Interviewer: The target is a UspA domain-containing protein from an unclassified Candidatus Micrarchaeota, possibly just one domain of it. Its sequence is: MDLLKKILVAVDGSPSSLRAAEMAIELASENKSELDVAAVALFPDDSNSMLVKECGAFNKLVNDVVAKAKRRRVKATPIILEGVAEEVLVKLVRKRKSELAVIGYWGSDAFSEIRRLALGNIHSALLREPDVPVLVVK

The starting binder is a nanobody, numbered sequentially along its chain: DVQLVESGGGVVQPGGSLRLSCVASGYDIFYSSSGWYRQAPGKEREKVAHIAGVVFTNYADSAKGRFTISRDESKNTVYLQMNSLRPEDTAAYYCRAYRPSEGEPYWGQGTLVTVSS

Modelled complex:
Amino acid sequence: MDLLKKILVAVDGSPSSLRAAEMAIELASENKSELDVAAVALFPDDSNSMLVKECGAFNKLVNDVVAKAKRRRVKATPIILEGVAEEVLVKLVRKRKSELAVIGYWGSDAFSEIRRLALGNIHSALLREPDVPVLVVK
Amino acid sequence: DVQLVESGGGVVQPGGSLRLSCVASGYDIFYSSSGWYRQAPGKEREKVAHIAGVVFTNYADSAKGRFTISRDESKNTVYLQMNSLRPEDTAAYYCRAYRPSEGEPYWGQGTLVTVSS
Repeated sequence: MDLLKKILVAVDGSPSSLRAAEMAIELASENKSELDVAAVALFPDDSNSMLVKECGAFNKLVNDVVAKAKRRRVKATPIILEGVAEEVLVKLVRKRKSELAVIGYWGSDAFSEIRRLALGNIHSALLREPDVPVLVVK
Repeated sequence: DVQLVESGGGVVQPGGSLRLSCVASGYDIFYSSSGWYRQAPGKEREKVAHIAGVVFTNYADSAKGRFTISRDESKNTVYLQMNSLRPEDTAAYYCRAYRPSEGEPYWGQGTLVTVSS
């Protein structure tokens, strides 16, 4: 029906996050939902050029997913944020009034184990927020 | 259509305090990172403070412990609280916004801070 109007998917380029994006597009297509496609860039210590490069890579990633959504006639919005993913994504879900959050089970293979551990708390943070269902895609 | 307007600068004695404000229009600061930069006469513009995400903040060594960056999303405004001001803090202060999806930063026109006895 119309209960699933706004879906958010978080992507980081890992295989599971890309599978999550495909599933989110499918769900949005079937339910005529709007889709928010989000990535969170890790904010480095004042060193600037590596952050710009990371944001550029996430821009390409997110826009590729948005292009796939457009081909499926899904209204999709690219969102790139800086910060700690678990904190930022919880606020984003509330800010966008998302009715479903879709995330991958594993983090990006391109990131270090330290970054993966920080992003691994995304599952815990989103699940502690009782206001939104979370779909974890393996 | 993006505008950043700074205010709150002025003349203050050493040890004094000022709060700078940067009101953004044309976009929602939630989706951006924000910073304060300063440029003293004859010097290059330098970063003072940066805020991104929820509570992710970073400060130049010269500002650490004395300055606090914050933001109020309901007012679409970024602040710089400057305490224990010193003559070397005298500069034009600029607000900077960076929206990762846009690739280019936006700058305000600046507000002047003068610290002198």

Where on the target does it sit?

Designer: Across a strand running from P78 to E82, the helices bearing C55 and N59 and E87 to R96, and nearby loops. All structures and outcomes here are computed, not measured.

Interviewer: If the binder carries F30E, G53K and P100Y, does binding get stronger?

Designer: No, it is predicted to weaken sharply, with no reliable pose. In the starting design, our baseline, CDR1's F30 rests against target K91, L92 and K95, and CDR2's G53 grazes target E82 and V88. CDR3's P100 meets target I80 and hydrogen-bonds through its backbone to N59. Added charge or bulk could disturb any of these.

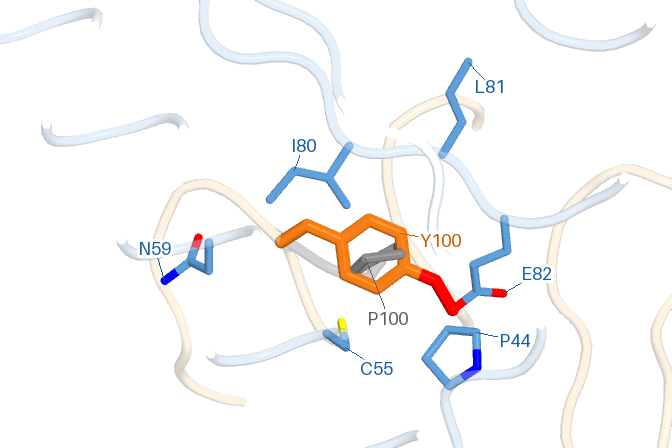
P100Y near target N59 and I80, with the old side chain gray, the new one orange and target residues blue. Throughout, dashed lines are the polar contacts of just the one model drawn; some don't hold up in repeat predictions, and the text doesn't count them.

Interviewer: If Y59E is the only difference from the baseline, does binding remain the same?

Designer: Yes, about the same in the prediction. Neither side chain at this CDR2 position steadily touches the target. Binder V55 gains contact with target E87, but the baseline stays.

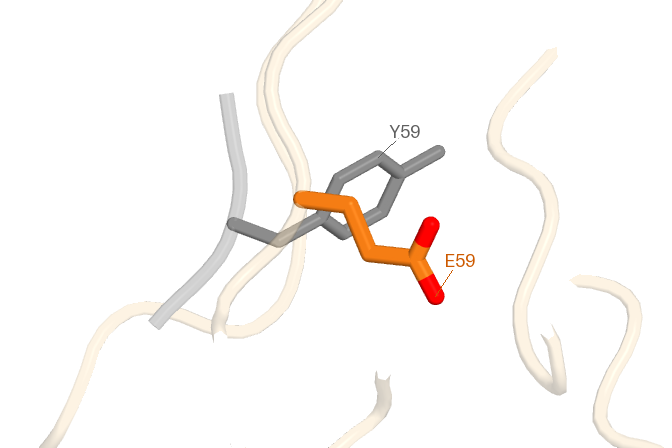
Y59E, with no target residue close enough to draw.

Interviewer: Can you tell me whether D28W, F30Q and V54W damage the interface?

Designer: Yes, predicted binding suffers badly, and no dependable pose emerges. The variant removes CDR1 D28's salt bridge with target K95, makes F30 polar, and enlarges CDR2's V54, which lies against target K91. Their effects cannot be separated.

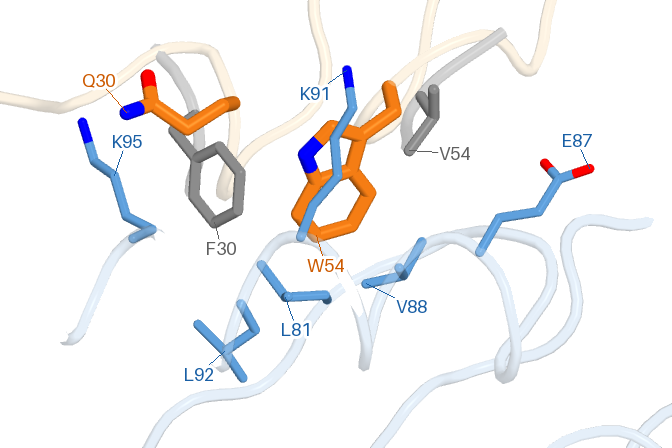
V54W and F30Q laid onto the baseline pose, near target K91, L92 and K95.

Interviewer: Could Y31F boost affinity?

Designer: No, it is predicted to reduce binding, and the pose becomes uncertain. CDR1's Y31 lies against target I79, L81 and K95. Phenylalanine keeps the ring, so the hydroxyl seems to matter, although the contacts don't show why.

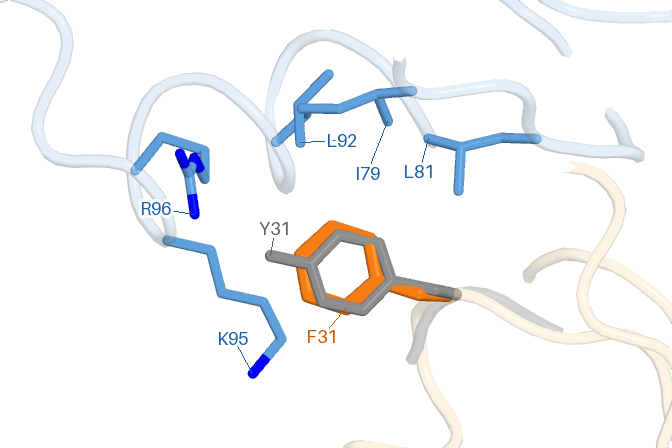
Y31F near target I79, L81 and K95.

Interviewer: How does binding shift if the binder takes on Y31L, H50I and V54E?

Designer: Modelled binding weakens greatly, leaving no convincing pose. Position 31 loses its ring, and CDR2's H50, just brushing target E82, becomes nonpolar. Glutamate at 54 might suit target K91 but repel nearby E87.

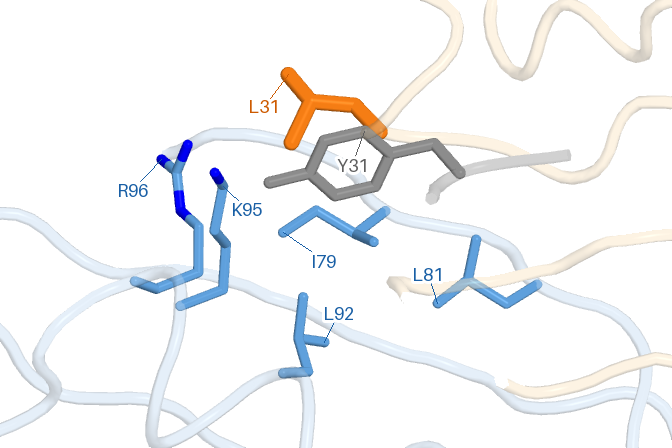
Y31L near target I79, L81 and K95.

Interviewer: With D28S, does binding get stronger?

Designer: No, it is expected to weaken sharply, and the binder has no settled placement. Serine is neutral and cannot replace aspartate's salt bridge to target K95. As the only substitution, it suggests that this charge pair helps anchor CDR1.

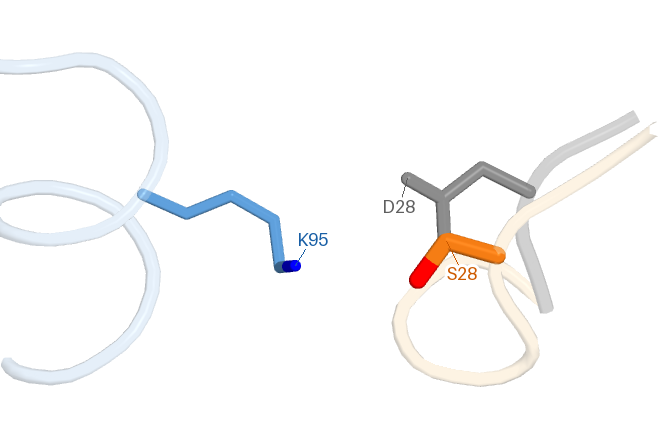
D28S beside target K95.

Interviewer: If only Y98F, S101T and G103M change, does binding remain the same?

Designer: No, predicted binding increases greatly, and this becomes the baseline. All three are in CDR3, where the old residues touched the target faintly at most. Now F98 rests on target C55, M103 covers C55 and N59, and T101 meets P78 while hydrogen-bonding to I80's backbone. Binder F30 also reaches target L81. Burying more nonpolar surface plausibly helps, but no substitution earns the credit alone.

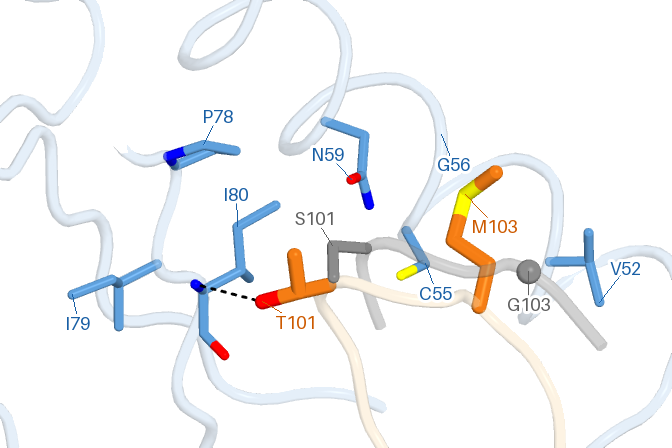
S101T and G103M near target C55, N59, P78 and I80.

Interviewer: Do Y31Q, F56L and P100Y damage the interface?

Designer: Yes, computed binding suffers severely, with no trustworthy pose. The variant strips the rings from Y31 and from CDR2's F56, which touches target L42. It also replaces the proline against target I80, whose rigidity may shape CDR3.

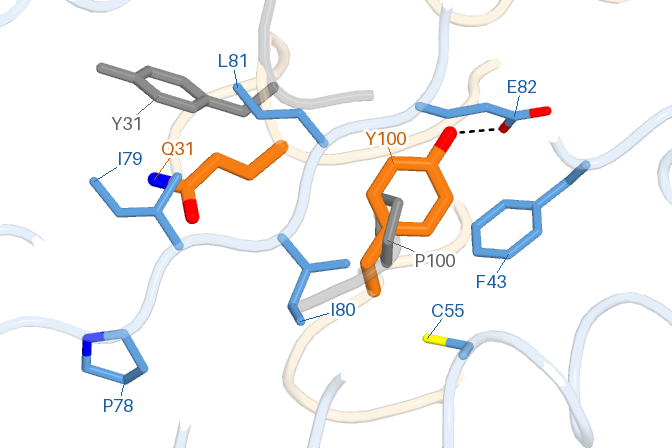
P100Y and Y31Q near target I79, I80 and L81.

Interviewer: Could S33I boost affinity?

Designer: No, it is expected to reduce binding. CDR1's S33 hydrogen-bonds to target E82. Isoleucine touches E82 and target F43 but cannot make that bond. Binder H50's hydrogen bond to E82 and framework E73's salt bridge to target K91 also disappear. New packing by binder V54 and F56 apparently doesn't compensate.

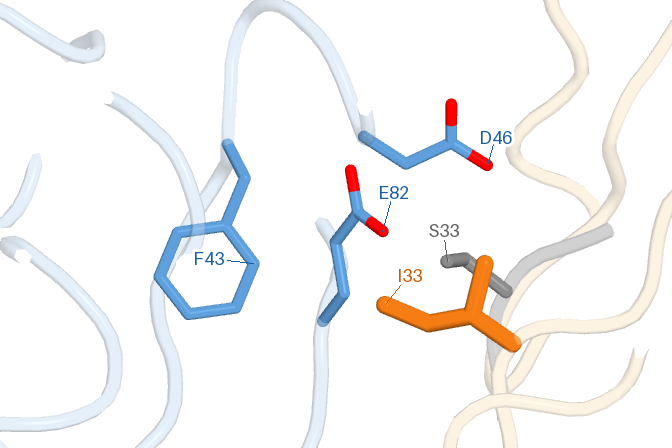
S33I near target F43, D46 and E82.

Interviewer: How does binding shift with S34N?

Designer: It is predicted to strengthen, and we carry N34 into the baseline. Neither residue at this CDR1 position steadily contacts the target, so the effect looks indirect, perhaps through repositioning CDR2. There, V55 gains packing and a backbone hydrogen bond with target E87, and F56 reaches target V84.

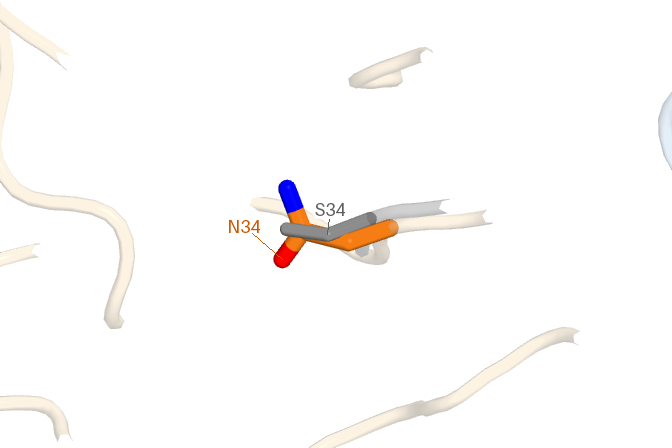
S34N, with no target residue near enough to show.

Interviewer: If the binder carries F30K, S33D and N58P, does binding get stronger?

Designer: No, it is predicted to weaken drastically, without a credible pose. Lysine replaces the ring beside target K91 and K95, and aspartate replaces a hydrogen-bond donor to target E82, so both risk repulsion. CDR2's N58 only skims target P44, though proline could distort the backbone.

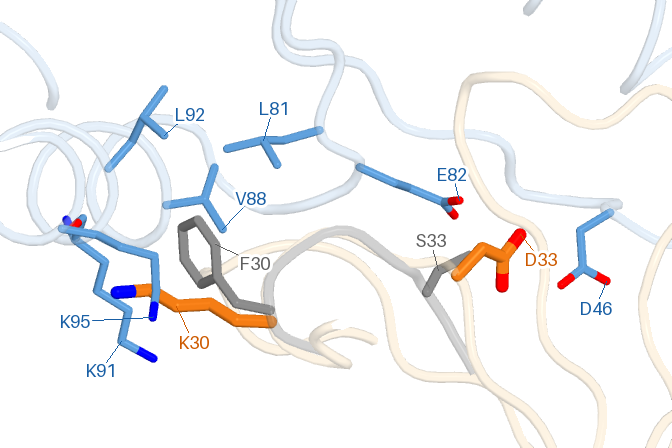
F30K and S33D laid onto the baseline pose, near target E82, K91 and K95.

Interviewer: If F30V, A52T and F98Y are the only differences, does binding remain the same?

Designer: No, predicted binding falls steeply, and the pose is unresolved. Valine may be too short for the target patch F30 covers, threonine may crowd CDR2 A52's place against target E82, and tyrosine restores a hydroxyl near target C55. Any could contribute.

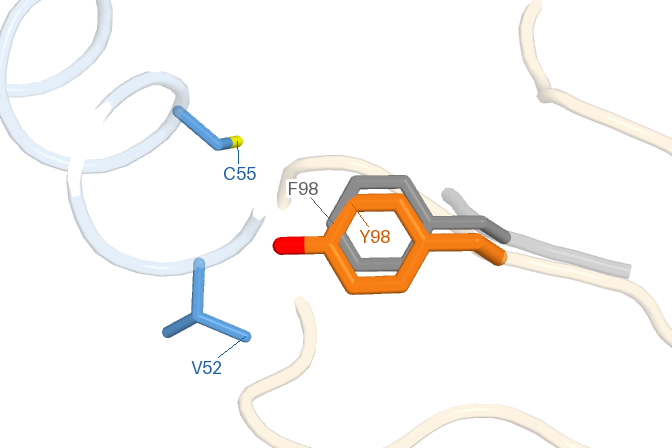
F98Y laid onto the baseline pose, near target V52 and C55.

Interviewer: Can you tell me whether D28Q, V54F and T101S damage the interface?

Designer: Yes, binding is expected to suffer. Q28 has only a hydrogen bond to target K95 in place of the salt bridge, and S101 loses the bond to target I80's backbone. F54 keeps valine's backbone bond to target E87 and leans on E87 and K91. Elsewhere contacts are traded: binder E73 pairs with target K95, while binder H50 loses its bond to target E82.

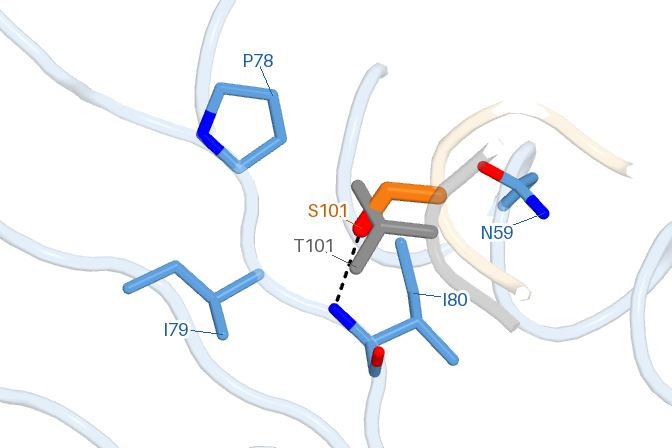
T101S near target N59, P78 and I80.

Interviewer: Could F30R, G53L and P100D boost affinity?

Designer: No, they are predicted to reduce binding greatly, and no reliable pose remains. Arginine brings positive charge toward the target's lysines, leucine adds bulk where glycine skirts target E82, E87 and V88, and aspartate puts charge against nonpolar target I80. Each is a plausible mismatch.

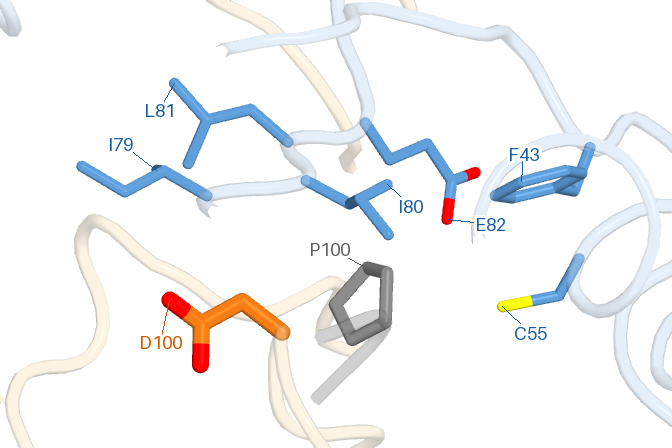
P100D laid onto the baseline pose, near target I80 and E82.

Interviewer: How does binding shift if the binder takes on P105E?

Designer: Computed binding stays about level, and the baseline keeps proline. Neither residue at this CDR3 position makes lasting target contact, which may explain the tolerance.

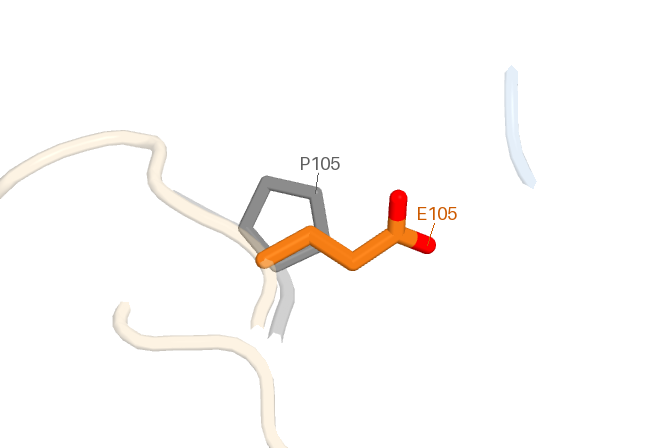
P105E, with no target residue within drawing range.

Interviewer: With F30S, Y31F and V54P, does binding get stronger?

Designer: No, it is expected to weaken severely, with no clear placement. Serine gives up F30's broad nonpolar contact, and Y31F is already unfavorable alone in the starting design. Proline lacks a backbone NH, which could cost V54's bond to target E87.

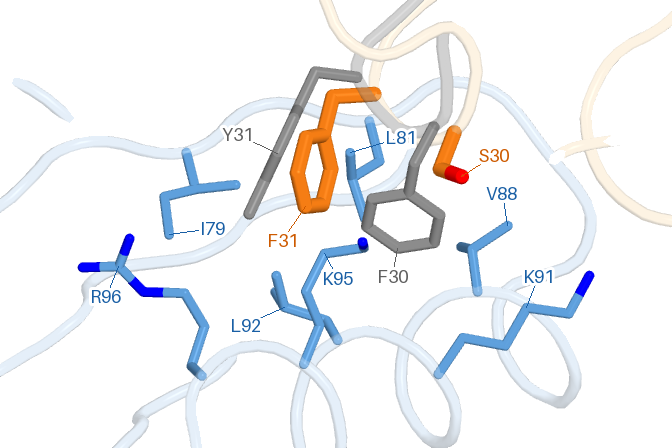
Y31F and F30S laid onto the baseline pose, near target I79, L81, L92 and K95.

Interviewer: If only Y31F, S33N and G53S change, does binding remain the same?

Designer: No, predicted binding drops sharply. Yet F31 still lies against target I79 and K95 and adds L81, N33 keeps the bond to target E82, and S53 bonds to E82's backbone. Binder H50 and V54 lose their hydrogen bonds to target E82 and E87, and binder V55 leaves target V84. CDR2 may be displaced, though the contacts hardly explain so large a drop.

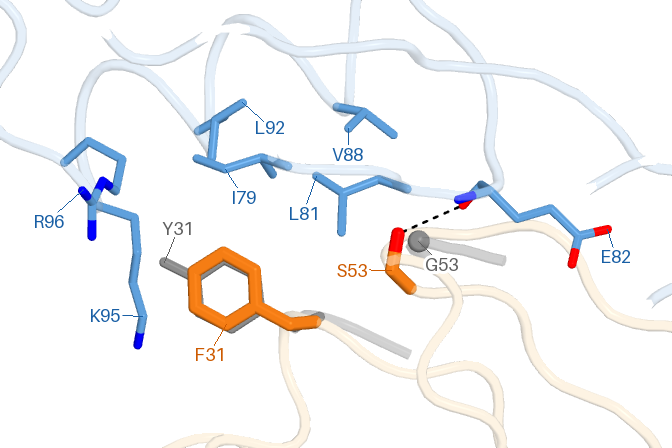
Y31F and G53S near target I79, L81, E82 and K95.

Interviewer: Does S33T damage the interface?

Designer: Yes, modelled binding suffers. Threonine keeps the hydrogen bond to target E82 but loses serine's packing there. Binder Y31 and G53 gain bonds to target R96 and E82, while binder F30, V54 and V55 lose contacts with target L81, E87 and V84, respectively. As with isoleucine, branching near the backbone may fit poorly.

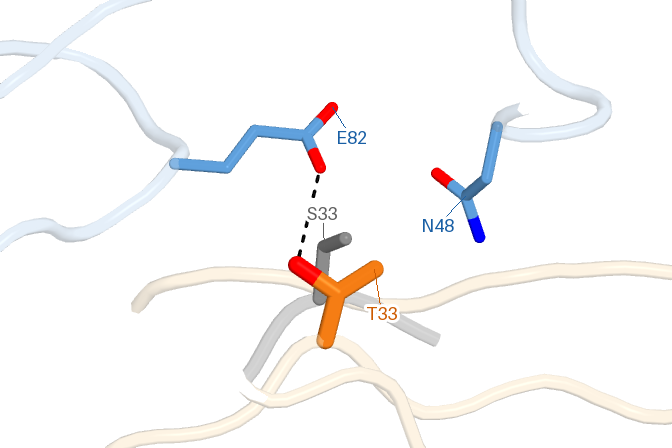
S33T near target N48 and E82.

Interviewer: Which design comes out best overall?

Designer: The one carrying S34N, Y98F, S101T and G103M, predicted to bind far better than the start, with a confidently modelled interface: DVQLVESGGGVVQPGGSLRLSCVASGYDIFYSSNGWYRQAPGKEREKVAHIAGVVFTNYADSAKGRFTISRDESKNTVYLQMNSLRPEDTAAYYCRAFRPTEMEPYWGQGTLVTVSS

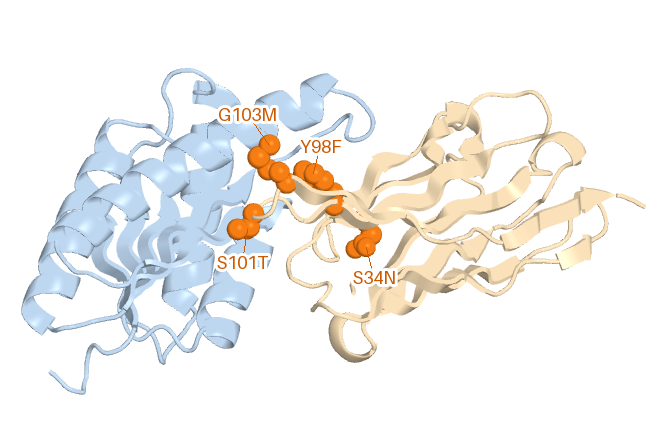
The final complex, target pale blue and binder pale orange, with side chains that differ from the start as orange spheres.

Interviewer: What does this target want from a binder?

Designer: In CDR1, the predictions favor aspartate at 28 for target K95, tyrosine at 31 against target I79 and K95, and a small serine at 33 for target E82. F30 covers target L81, K91, L92 and K95, and every variant replacing it fares far worse, though always alongside other substitutions.

They also favor asparagine at 34, apparently supporting CDR2, where H50 bonds to target E82, the V54 and V55 backbones bond to E87, and F56 meets L42 and V84. In CDR3, they favor nonpolar F98 and M103 over target C55, with P100 and T101 along target I80.

They argue against removing D28's charge or Y31's hydroxyl, and against branching at 33. Less certainly, they discourage charge at 30 and larger residues at 53 or 100. Binder positions 59 and 105 accept glutamate with little predicted change.